Client: The target is the UPF0102 protein C7377_0350 from Bacteroidia: MAEHNTLGKVGEIKAKEYLESKGYIIFHTNWRYKHKEIDLVALKNDILVFVEVKTRSFGGMQNARECITKSKMRFLIEAADAYVTMFNRPEEVRFDLLALTKSPSTIEIEHIENAFNALDI

The starting design is a 90-residue minibinder: MNFAEKYSPYAEKVADEMYEELEKTGDYFGVKLEEAAKKAREKAIKELRENGINPDDFTDQEMEIVVENTLFYFVKKVMKKRRKLKKLLQ

This is the structural model for those sequences.
């Protein structure tokens, strides 16, 4: 029903709040490109940051960096290039991963800055 | 020249005006993005019309590009000022 959408939405809200608390300005959530989305587009210190948010349950976790596939990395690189071109943005680009691990009592947040780059294919 | 580049001068001028208004109050730490975005949209529409450009001819995406770039220029000025003020209070 709506519970599955509520979990994803809670994760997005928590990610946005976390980044804002760290001085990021969030310009987009769920920016659509082709048939997929960039979870967050943010700015801090003249760096344009494209953030992938991963929400997962406690106990099934692999390393946060292992939560993102090469296919997803290629999409994010392509989508960021489209964004930069469309908005004519001059800033340096960075790709971050925000891993939220939900347990019955807590939500833990791991923010991996510069999780990958365009040279990783 | 793409759309964002073509209209960047208008976005930059509007951001400058918004920043000048902010300087009058000095409330650099009270700036809220949602309020700034509303103001950026209002001022961008006005600026375009004053230059003979009808923003009603823009797609929603095109209008969002102008508004968001206005906001980018404005926010960068605010963040730069905030950093200067924090150093002075050290």
């Amino acid at each position: 029903m709506a519970e599955h959408n509520t979990l994803g939405k809670v994760g997005e809200i928590k990610a946005k709040e976390y980044l804002e608390s760290k001085g990021y300005i969030i310009f987009h959530t769920n920016w659509r490109y082709k048939h997929k989305e960039i979870d967050l587009v943010a700015l801090k210190n003249d760096i344009l940051v494209f953030v992938e948010v991963k929400t997962r349950s406690f106990g099934g976790m692999q390393n946060a960096r292992e939560c993102i596939t090469k296919s997803k990395m290629r999409f994010l690189i392509e989508a960021a290039d489209a964004y930069v071109t469309m908005f004519n943005r001059p800033e340096e680009v960075r790709f971050d991963l925000l891993a939220l691990t939900k347990s019955p009592s807590t939500i833990e947040i791991e923010h991996i800055e510069n999780a990958f780059n365009a040279l990783d294919i | 020249m793409n759309f964002a580049e073509k209209y960047s001068p208008y976005a930059e001028k509007v951001a400058d005006e918004m920043y000048e208004e902010l300087e009058k109050t000095g409330d650099y730490f009270g700036v809220k993005l949602e309020e700034a975005a509303k103001k950026a949209r209002e001022k961008a529409i006005k600026e375009l019309r004053e230059n003979g450009i009808n923003p009603d001819d823009f797609t929603d995406q095109e209008m969002e590009i102008v508004v968001e770039n206005t906001l980018f220029y404005f926010v960068k000025k605010v963040m730069k000022k905030r950093r200067k003020l924090k150093k002075l209070l050290q």

Where do they meet?

Consultant: The site spans target strand residues Ile25, Phe27, His28, Leu43 and Leu48, a helix bearing Tyr83, Met86 and Phe87, and loops carrying Asp46, Asn88, Arg89 and Glu91. The binder mainly presents helix 3. Every structure and binding verdict here comes from computation rather than experiment. Mutations always name binder residues, and the partners they touch belong to the target.

Client: What happens with p.Leu33Ile and p.Asn69Asp together?

Consultant: Leu33, in helix 2, rests against target Ile25. Asn69, in helix 3, hydrogen-bonds to Arg89 and the Phe87 backbone. The mutant is predicted to be strongly deleterious, with no reliable placement on the target. Aspartate lacks asparagine's hydrogen-bond donor, which may matter, but either mutation could be responsible.

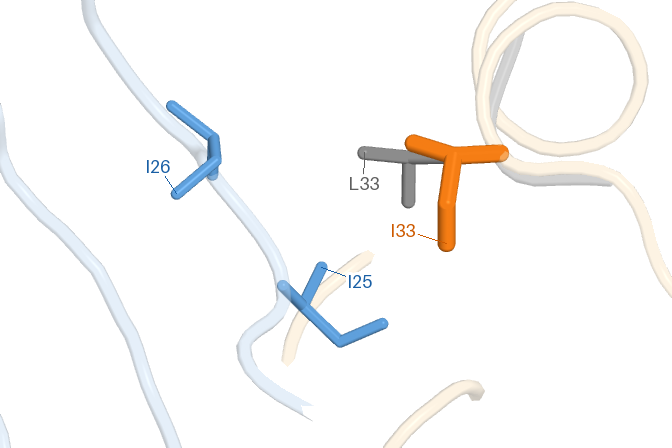
p.Leu33Ile overlaid on the starting pose near Ile25 and Ile26, with the old side chain gray, the new one orange and target residues blue. Throughout, dashed lines are the polar contacts of just the one model drawn; the text counts only contacts that most of the models share.

Client: And p.Ala4Gln with p.Leu33Glu?

Consultant: Ala4, in helix 1, nestles against target Phe87 and Asn88, while Leu33 meets Ile25. This pair is predicted to be highly deleterious, and no dependable pose emerges. Glutamine may crowd the alanine's space, or glutamate may sit poorly against a hydrocarbon side chain.

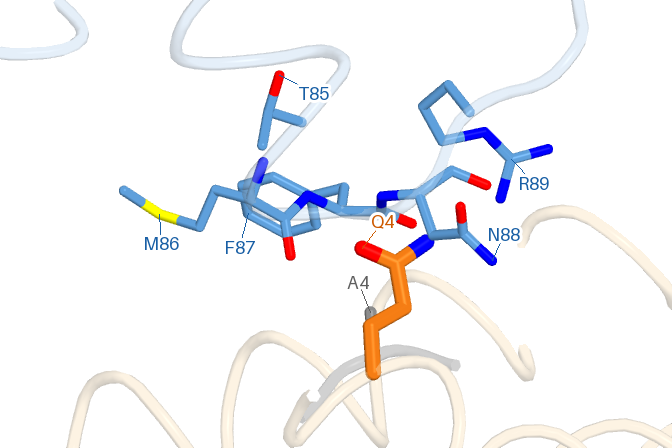
p.Ala4Gln overlaid on the starting pose, with target Met86, Phe87 and Asn88.

Client: How about p.Ala4Ser with p.Glu5Lys?

Consultant: Beside Ala4 and its Phe87 and Asn88 contacts, Glu5 only grazes Asn88. The combination is predicted to be severely deleterious, leaving the binder's position uncertain. Serine adds little bulk, so its polarity or the neighboring charge reversal seems likelier to blame.

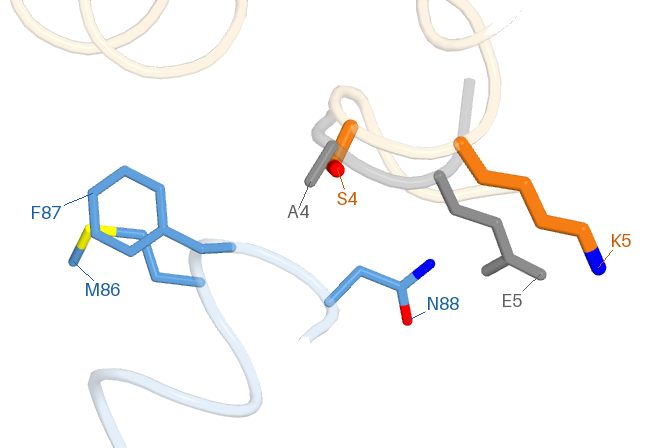
p.Ala4Ser and p.Glu5Lys, with target Met86, Phe87 and Asn88.

Client: What about p.Ala4Asp with p.Phe72Leu?

Consultant: Ala4 touches Phe87 and Asn88; Phe72, in helix 3, lies among target Phe27, Leu43, Leu48 and Arg89. Changing both is predicted to be strongly deleterious, with no credible complex. A charge beside Phe87 and an underfilled hydrophobic patch are both plausible causes.

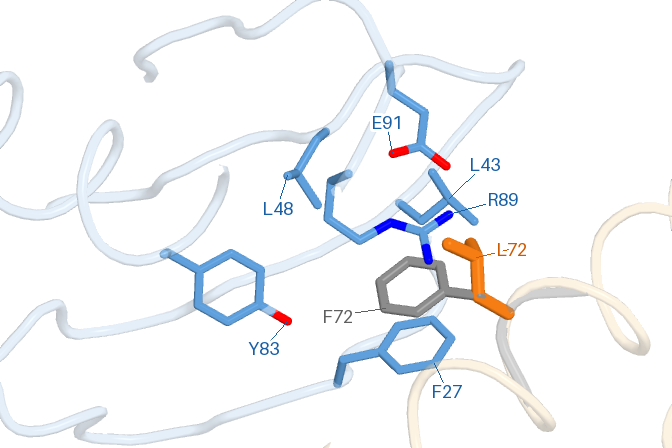
p.Phe72Leu overlaid on the starting pose, with target Phe27, Leu43, Leu48 and Arg89.

Client: Suppose p.Phe72Leu comes with p.Leu71Tyr?

Consultant: Leu71 just brushes target Phe27, next to Phe72's broad contact. This too is predicted to be highly deleterious, without a settled pose. Losing the ring at 72 is the shared suspect, though it always has a companion mutation.

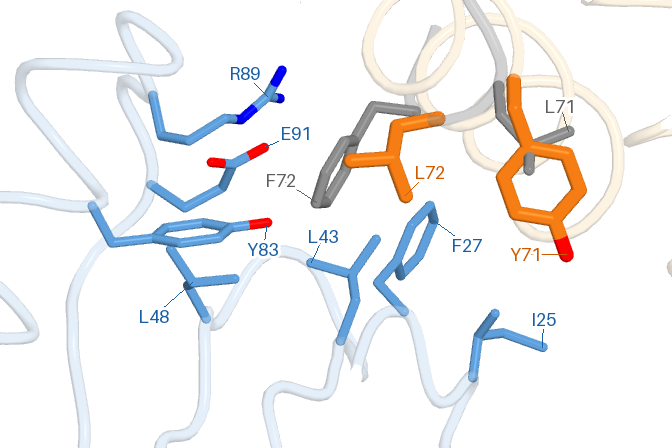
p.Leu71Tyr and p.Phe72Leu overlaid on the starting pose, with target Phe27, Leu43 and Leu48.

Client: What does p.Glu68Phe do alone?

Consultant: Glu68, in helix 3, lies against target Phe27, His28 and Phe87, and hydrogen-bonds to His28 and Tyr83. The mutation is predicted to be beneficial, and this becomes the working design. Phenylalanine keeps the three packing partners without the hydrogen bonds, suggesting that this aromatic cluster favors another ring over a charge. Elsewhere, binder Phe72 trades Leu43 for Tyr83, Gln61 reaches Tyr33, and the salt bridge to target Asp46 passes from Lys76 to Arg83.

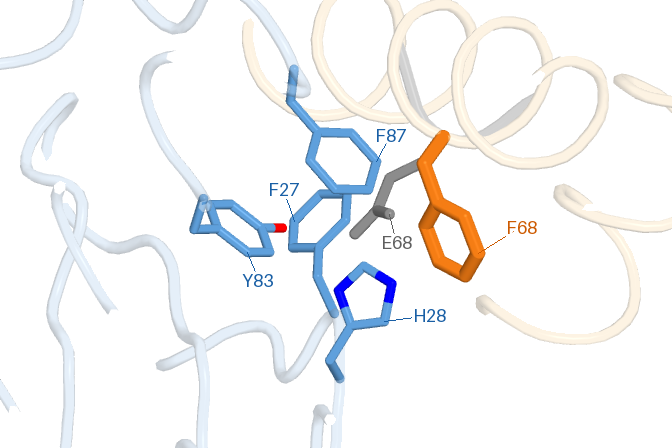
p.Glu68Phe, with target Phe27, His28, Tyr83 and Phe87.

Client: On that background, p.Val66Ile with p.Val75Phe?

Consultant: Both are in helix 3. Val66 has no lasting target contact, while Val75 touches Ile25 and Phe27. The pair is predicted to be strongly beneficial, and both join the working design. Ile66 stays off the target, and Phe75 keeps the same partners, probably covering them more fully, although its effect is not isolated. Binder Leu33 gains Phe27, Phe72 regains Leu43, and Arg83 loses its salt bridge.

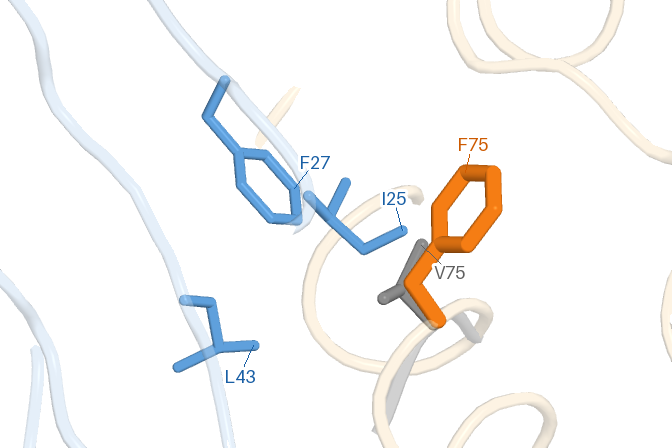
p.Val75Phe, with target Ile25, Phe27 and Leu43.

Client: Next, p.Ile65Val with p.Arg83Lys?

Consultant: In helix 3, Ile65 leans on target Met86 and Phe87, and binder Arg83 skims Asn45. These are predicted to be neutral together, so neither is kept. Valine holds both contacts and lysine makes no persistent one; apparently a slightly smaller hydrophobe suffices at 65.

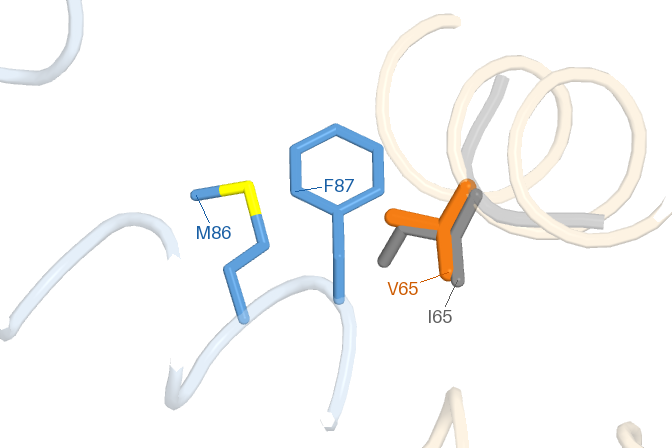
p.Ile65Val, with target Met86 and Phe87.

Client: And p.Asn69Trp?

Consultant: Asn69 still hydrogen-bonds to target Arg89 and the Phe87 backbone. Replacing it is predicted to be severely deleterious, and the binder finds no convincing placement. The large indole probably cannot fit there or reproduce the amide's bonds.

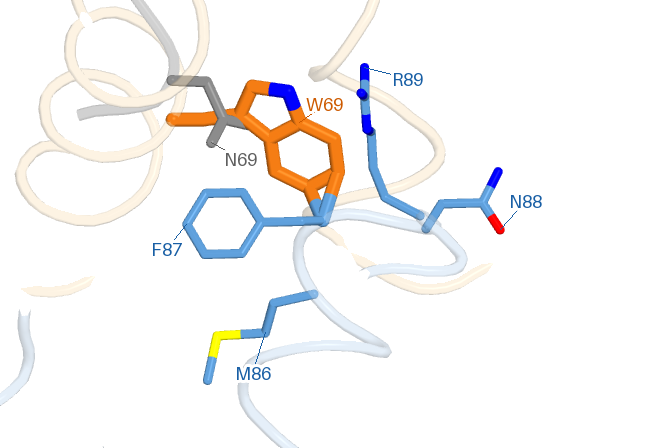
p.Asn69Trp, with target Phe87, Asn88 and Arg89.

Client: What of p.Glu64Thr with p.Met79Arg?

Consultant: Along helix 3, Glu64 hydrogen-bonds to target His28, and Met79 lies against Ile25, Leu43 and Lys44. The mutant is predicted to be strongly deleterious, with its pose unresolved. Arginine brings positive charge near Lys44 and two hydrophobic residues, a possible mismatch, but threonine may contribute too.

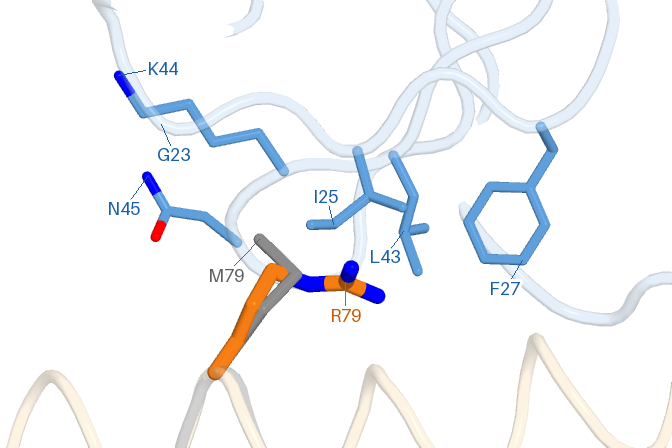
p.Met79Arg overlaid on the earlier pose, with target Ile25, Leu43 and Lys44.

Client: What about just p.Glu64Asp?

Consultant: This shortens the side chain that bonds to target His28. It is predicted to be neutral, and the working design keeps glutamate. Asp64 loses the bond and only grazes Phe87, so that bond appears dispensable.

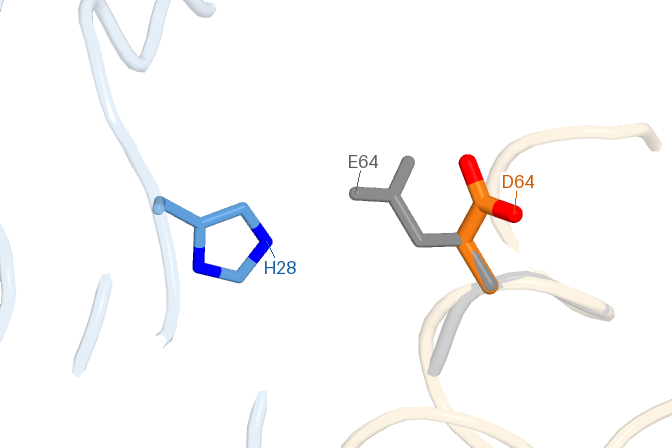
p.Glu64Asp, with target His28.

Client: And p.Met79Gln with p.Lys81Met?

Consultant: Met79 contacts target Ile25, Leu43 and Lys44; Lys81, also in helix 3, has no regular partner. The pair is predicted to be beneficial, and both are carried forward. Gln79 still touches Ile25 and adds hydrogen bonds to the backbones of Gly23 and Leu43. An uncharged amide satisfying exposed backbone could explain the gain, though Met81, which stays clear of the target, might help indirectly.

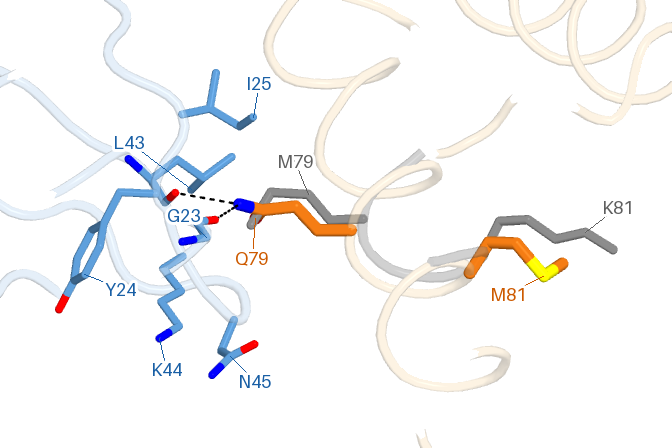
p.Met79Gln and p.Lys81Met, with target Gly23, Ile25, Leu43 and Lys44.

Client: How does p.Glu5Gln fare?

Consultant: Glu5, in helix 1, has only a glancing contact with target Asn88. The change is predicted to be neutral and is not adopted. Gln5 touches Asn88 just as lightly, so the negative charge seems unnecessary.

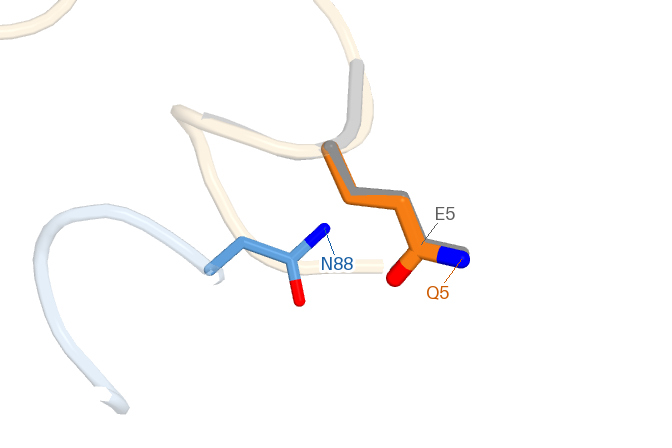
p.Glu5Gln, with target Asn88.

Client: What does p.Asn69Trp do in the present working design?

Consultant: It again removes the amide bonded to target Arg89 and the Phe87 backbone. The result is predicted to be highly deleterious. The binder adopts a different pose, with Trp69 against Phe116 and Asn117, which suggests the original arrangement cannot accommodate it.

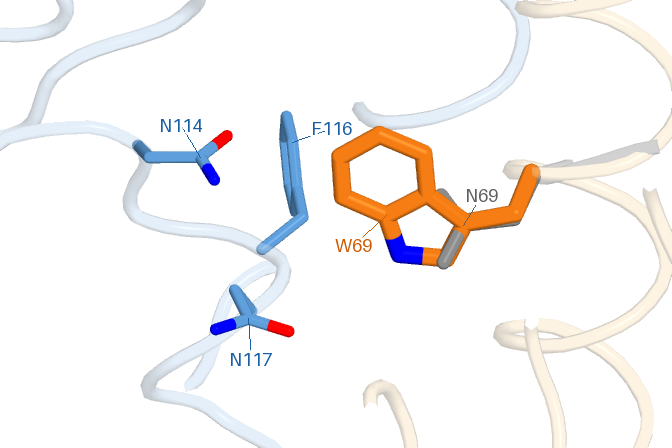
p.Asn69Trp, with the earlier binder overlaid on the mutant's pose, near target Phe116 and Asn117.

Client: And p.Ala4Phe by itself?

Consultant: Ala4 sits against target Phe87 and Asn88. The mutation is predicted to be deleterious. Phe4 touches only Asn88, and binder Asn2 and Asn69 lose their bonds to the Thr85 and Phe87 backbones. Lys76 gains a salt bridge to Asp46 but stops packing against Glu91. The ring probably wedges this end of the interface apart.

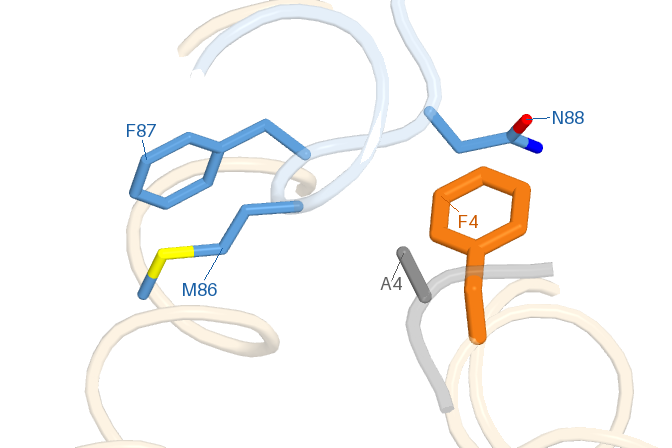
p.Ala4Phe, with target Met86, Phe87 and Asn88.

Client: What about p.Phe72Ile with p.Lys76Glu?

Consultant: Phe72 now contacts target Phe27, Leu43, Leu48, Tyr83 and Arg89. Lys76, one helical turn along, forms a salt bridge with Glu91, near the like-charged Arg89. This mutant is predicted to be severely deleterious, with no trustworthy pose. Isoleucine may leave a gap, and glutamate may repel Glu91; their shares cannot be separated.

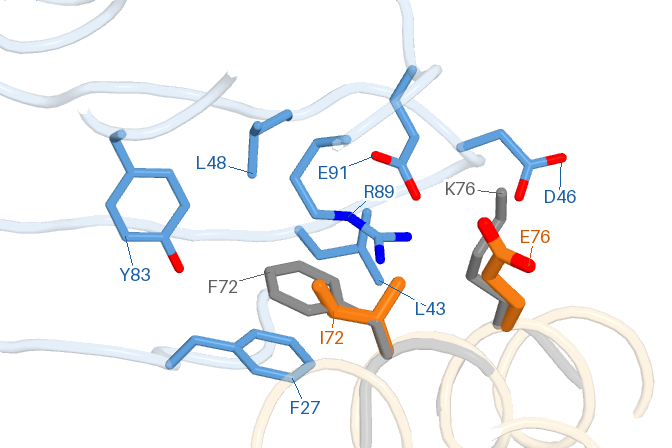
p.Phe72Ile and p.Lys76Glu overlaid on the earlier pose, with target Phe27, Leu48, Arg89 and Glu91.

Client: And p.Phe68Leu?

Consultant: Phe68 lies against target Phe27, His28 and Phe87. Leucine there is predicted to be deleterious. It keeps His28 and Phe87 but loses Phe27. Binder Leu33 also leaves Phe27, and Gln61 and Ile65 leave Met86, while Glu5 settles against Asn88. Hydrophobicity alone seems insufficient; the ring's reach and flat face probably matter.

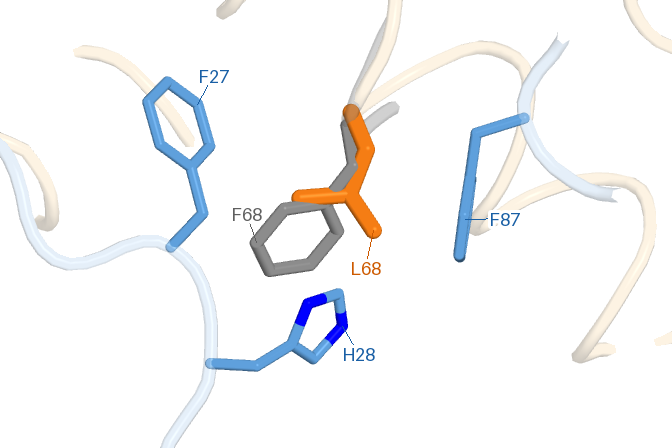
p.Phe68Leu, with target Phe27, His28 and Phe87.

Client: What happens with p.Lys76Trp and p.Gln79Tyr?

Consultant: Lys76 pairs with target Glu91, while Gln79 touches Ile25 and bonds to the Gly23 and Leu43 backbones. The double change is predicted to be strongly deleterious, and no binding mode can be assigned with confidence. Two bulky rings may crowd this polar edge while sacrificing its salt bridge and hydrogen bonds.

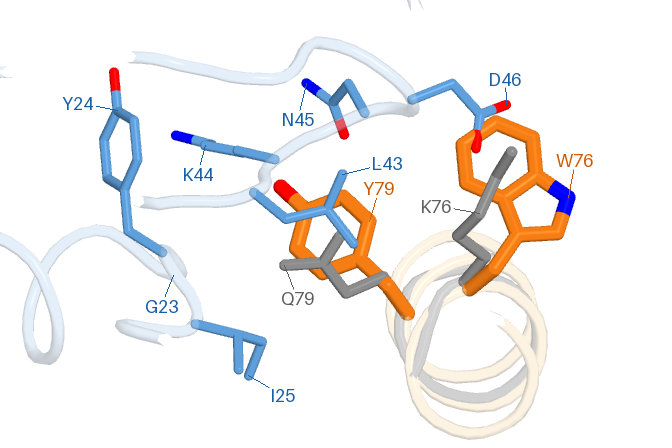
p.Lys76Trp and p.Gln79Tyr overlaid on the earlier pose, with target Gly23, Ile25, Leu43 and Asp46.

Client: And p.Phe75Val with p.Gln79Met?

Consultant: These restore the starting residues, replacing the ring against target Ile25 and Phe27 and the amide bonded to the backbone. The reversal is predicted to be highly deleterious. Val75 keeps both partners, but Met79 touches Ile25 and Lys44 without hydrogen bonds. Binder Leu71 loses Phe27, and Leu33 shifts from Phe27 to Ile25. Since Ile66 and Met81 remain, this supports positions 75 and 79 as the source of the earlier gains, without dividing the credit.

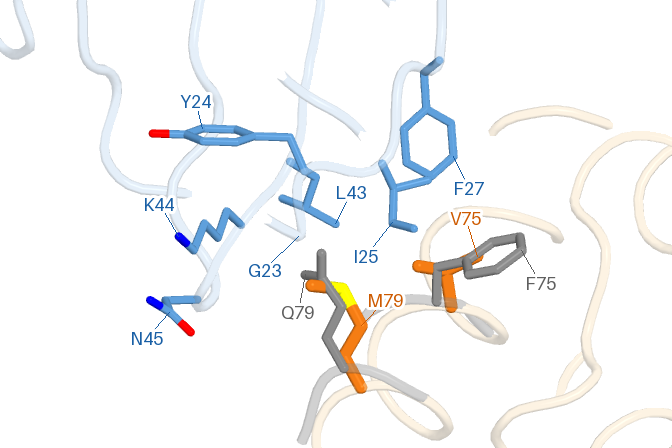
p.Phe75Val and p.Gln79Met, with target Gly23, Ile25, Phe27 and Leu43.

Client: Which design is best overall?

Consultant: The working design carrying p.Val66Ile, p.Glu68Phe, p.Val75Phe, p.Met79Gln and p.Lys81Met. It is predicted to be far better than the start, with a confidently modelled interface.

Its sequence is: MNFAEKYSPYAEKVADEMYEELEKTGDYFGVKLEEAAKKAREKAIKELRENGINPDDFTDQEMEIIVFNTLFYFFKKVQKMRRKLKKLLQ

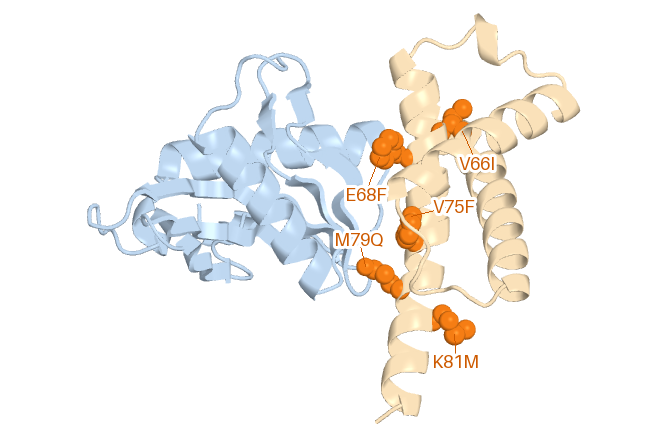
The final complex, with the target pale blue, the binder pale orange and side chains that differ from the start as orange spheres.

Client: So what does this target want from a binder?

Consultant: The predictions favor an aromatic stripe along binder helix 3. Phe68 meets target Phe27, His28 and Phe87; Phe72 covers the patch around Leu43, Leu48 and Tyr83; and Phe75 lies over Ile25 and Phe27. The evidence is cleanest at 68, the only one of the three changed alone.

Around that stripe, they favor polar side chains with specific partners: Asn69 for Arg89 and the Phe87 backbone, Gln79 for the Gly23 and Leu43 backbones, and probably Lys76 for Glu91. Binder position 4 appears best kept as alanine, while 5, 64, 65 and 83 tolerate conservative changes.

They argue against bulk at 4 or 69 and against shrinking the ring at 68. From paired mutations, and so less certainly, they also discourage smaller residues at 72 or 75, charge reversal at 76, and arginine or large rings along the edge held by 76 and 79.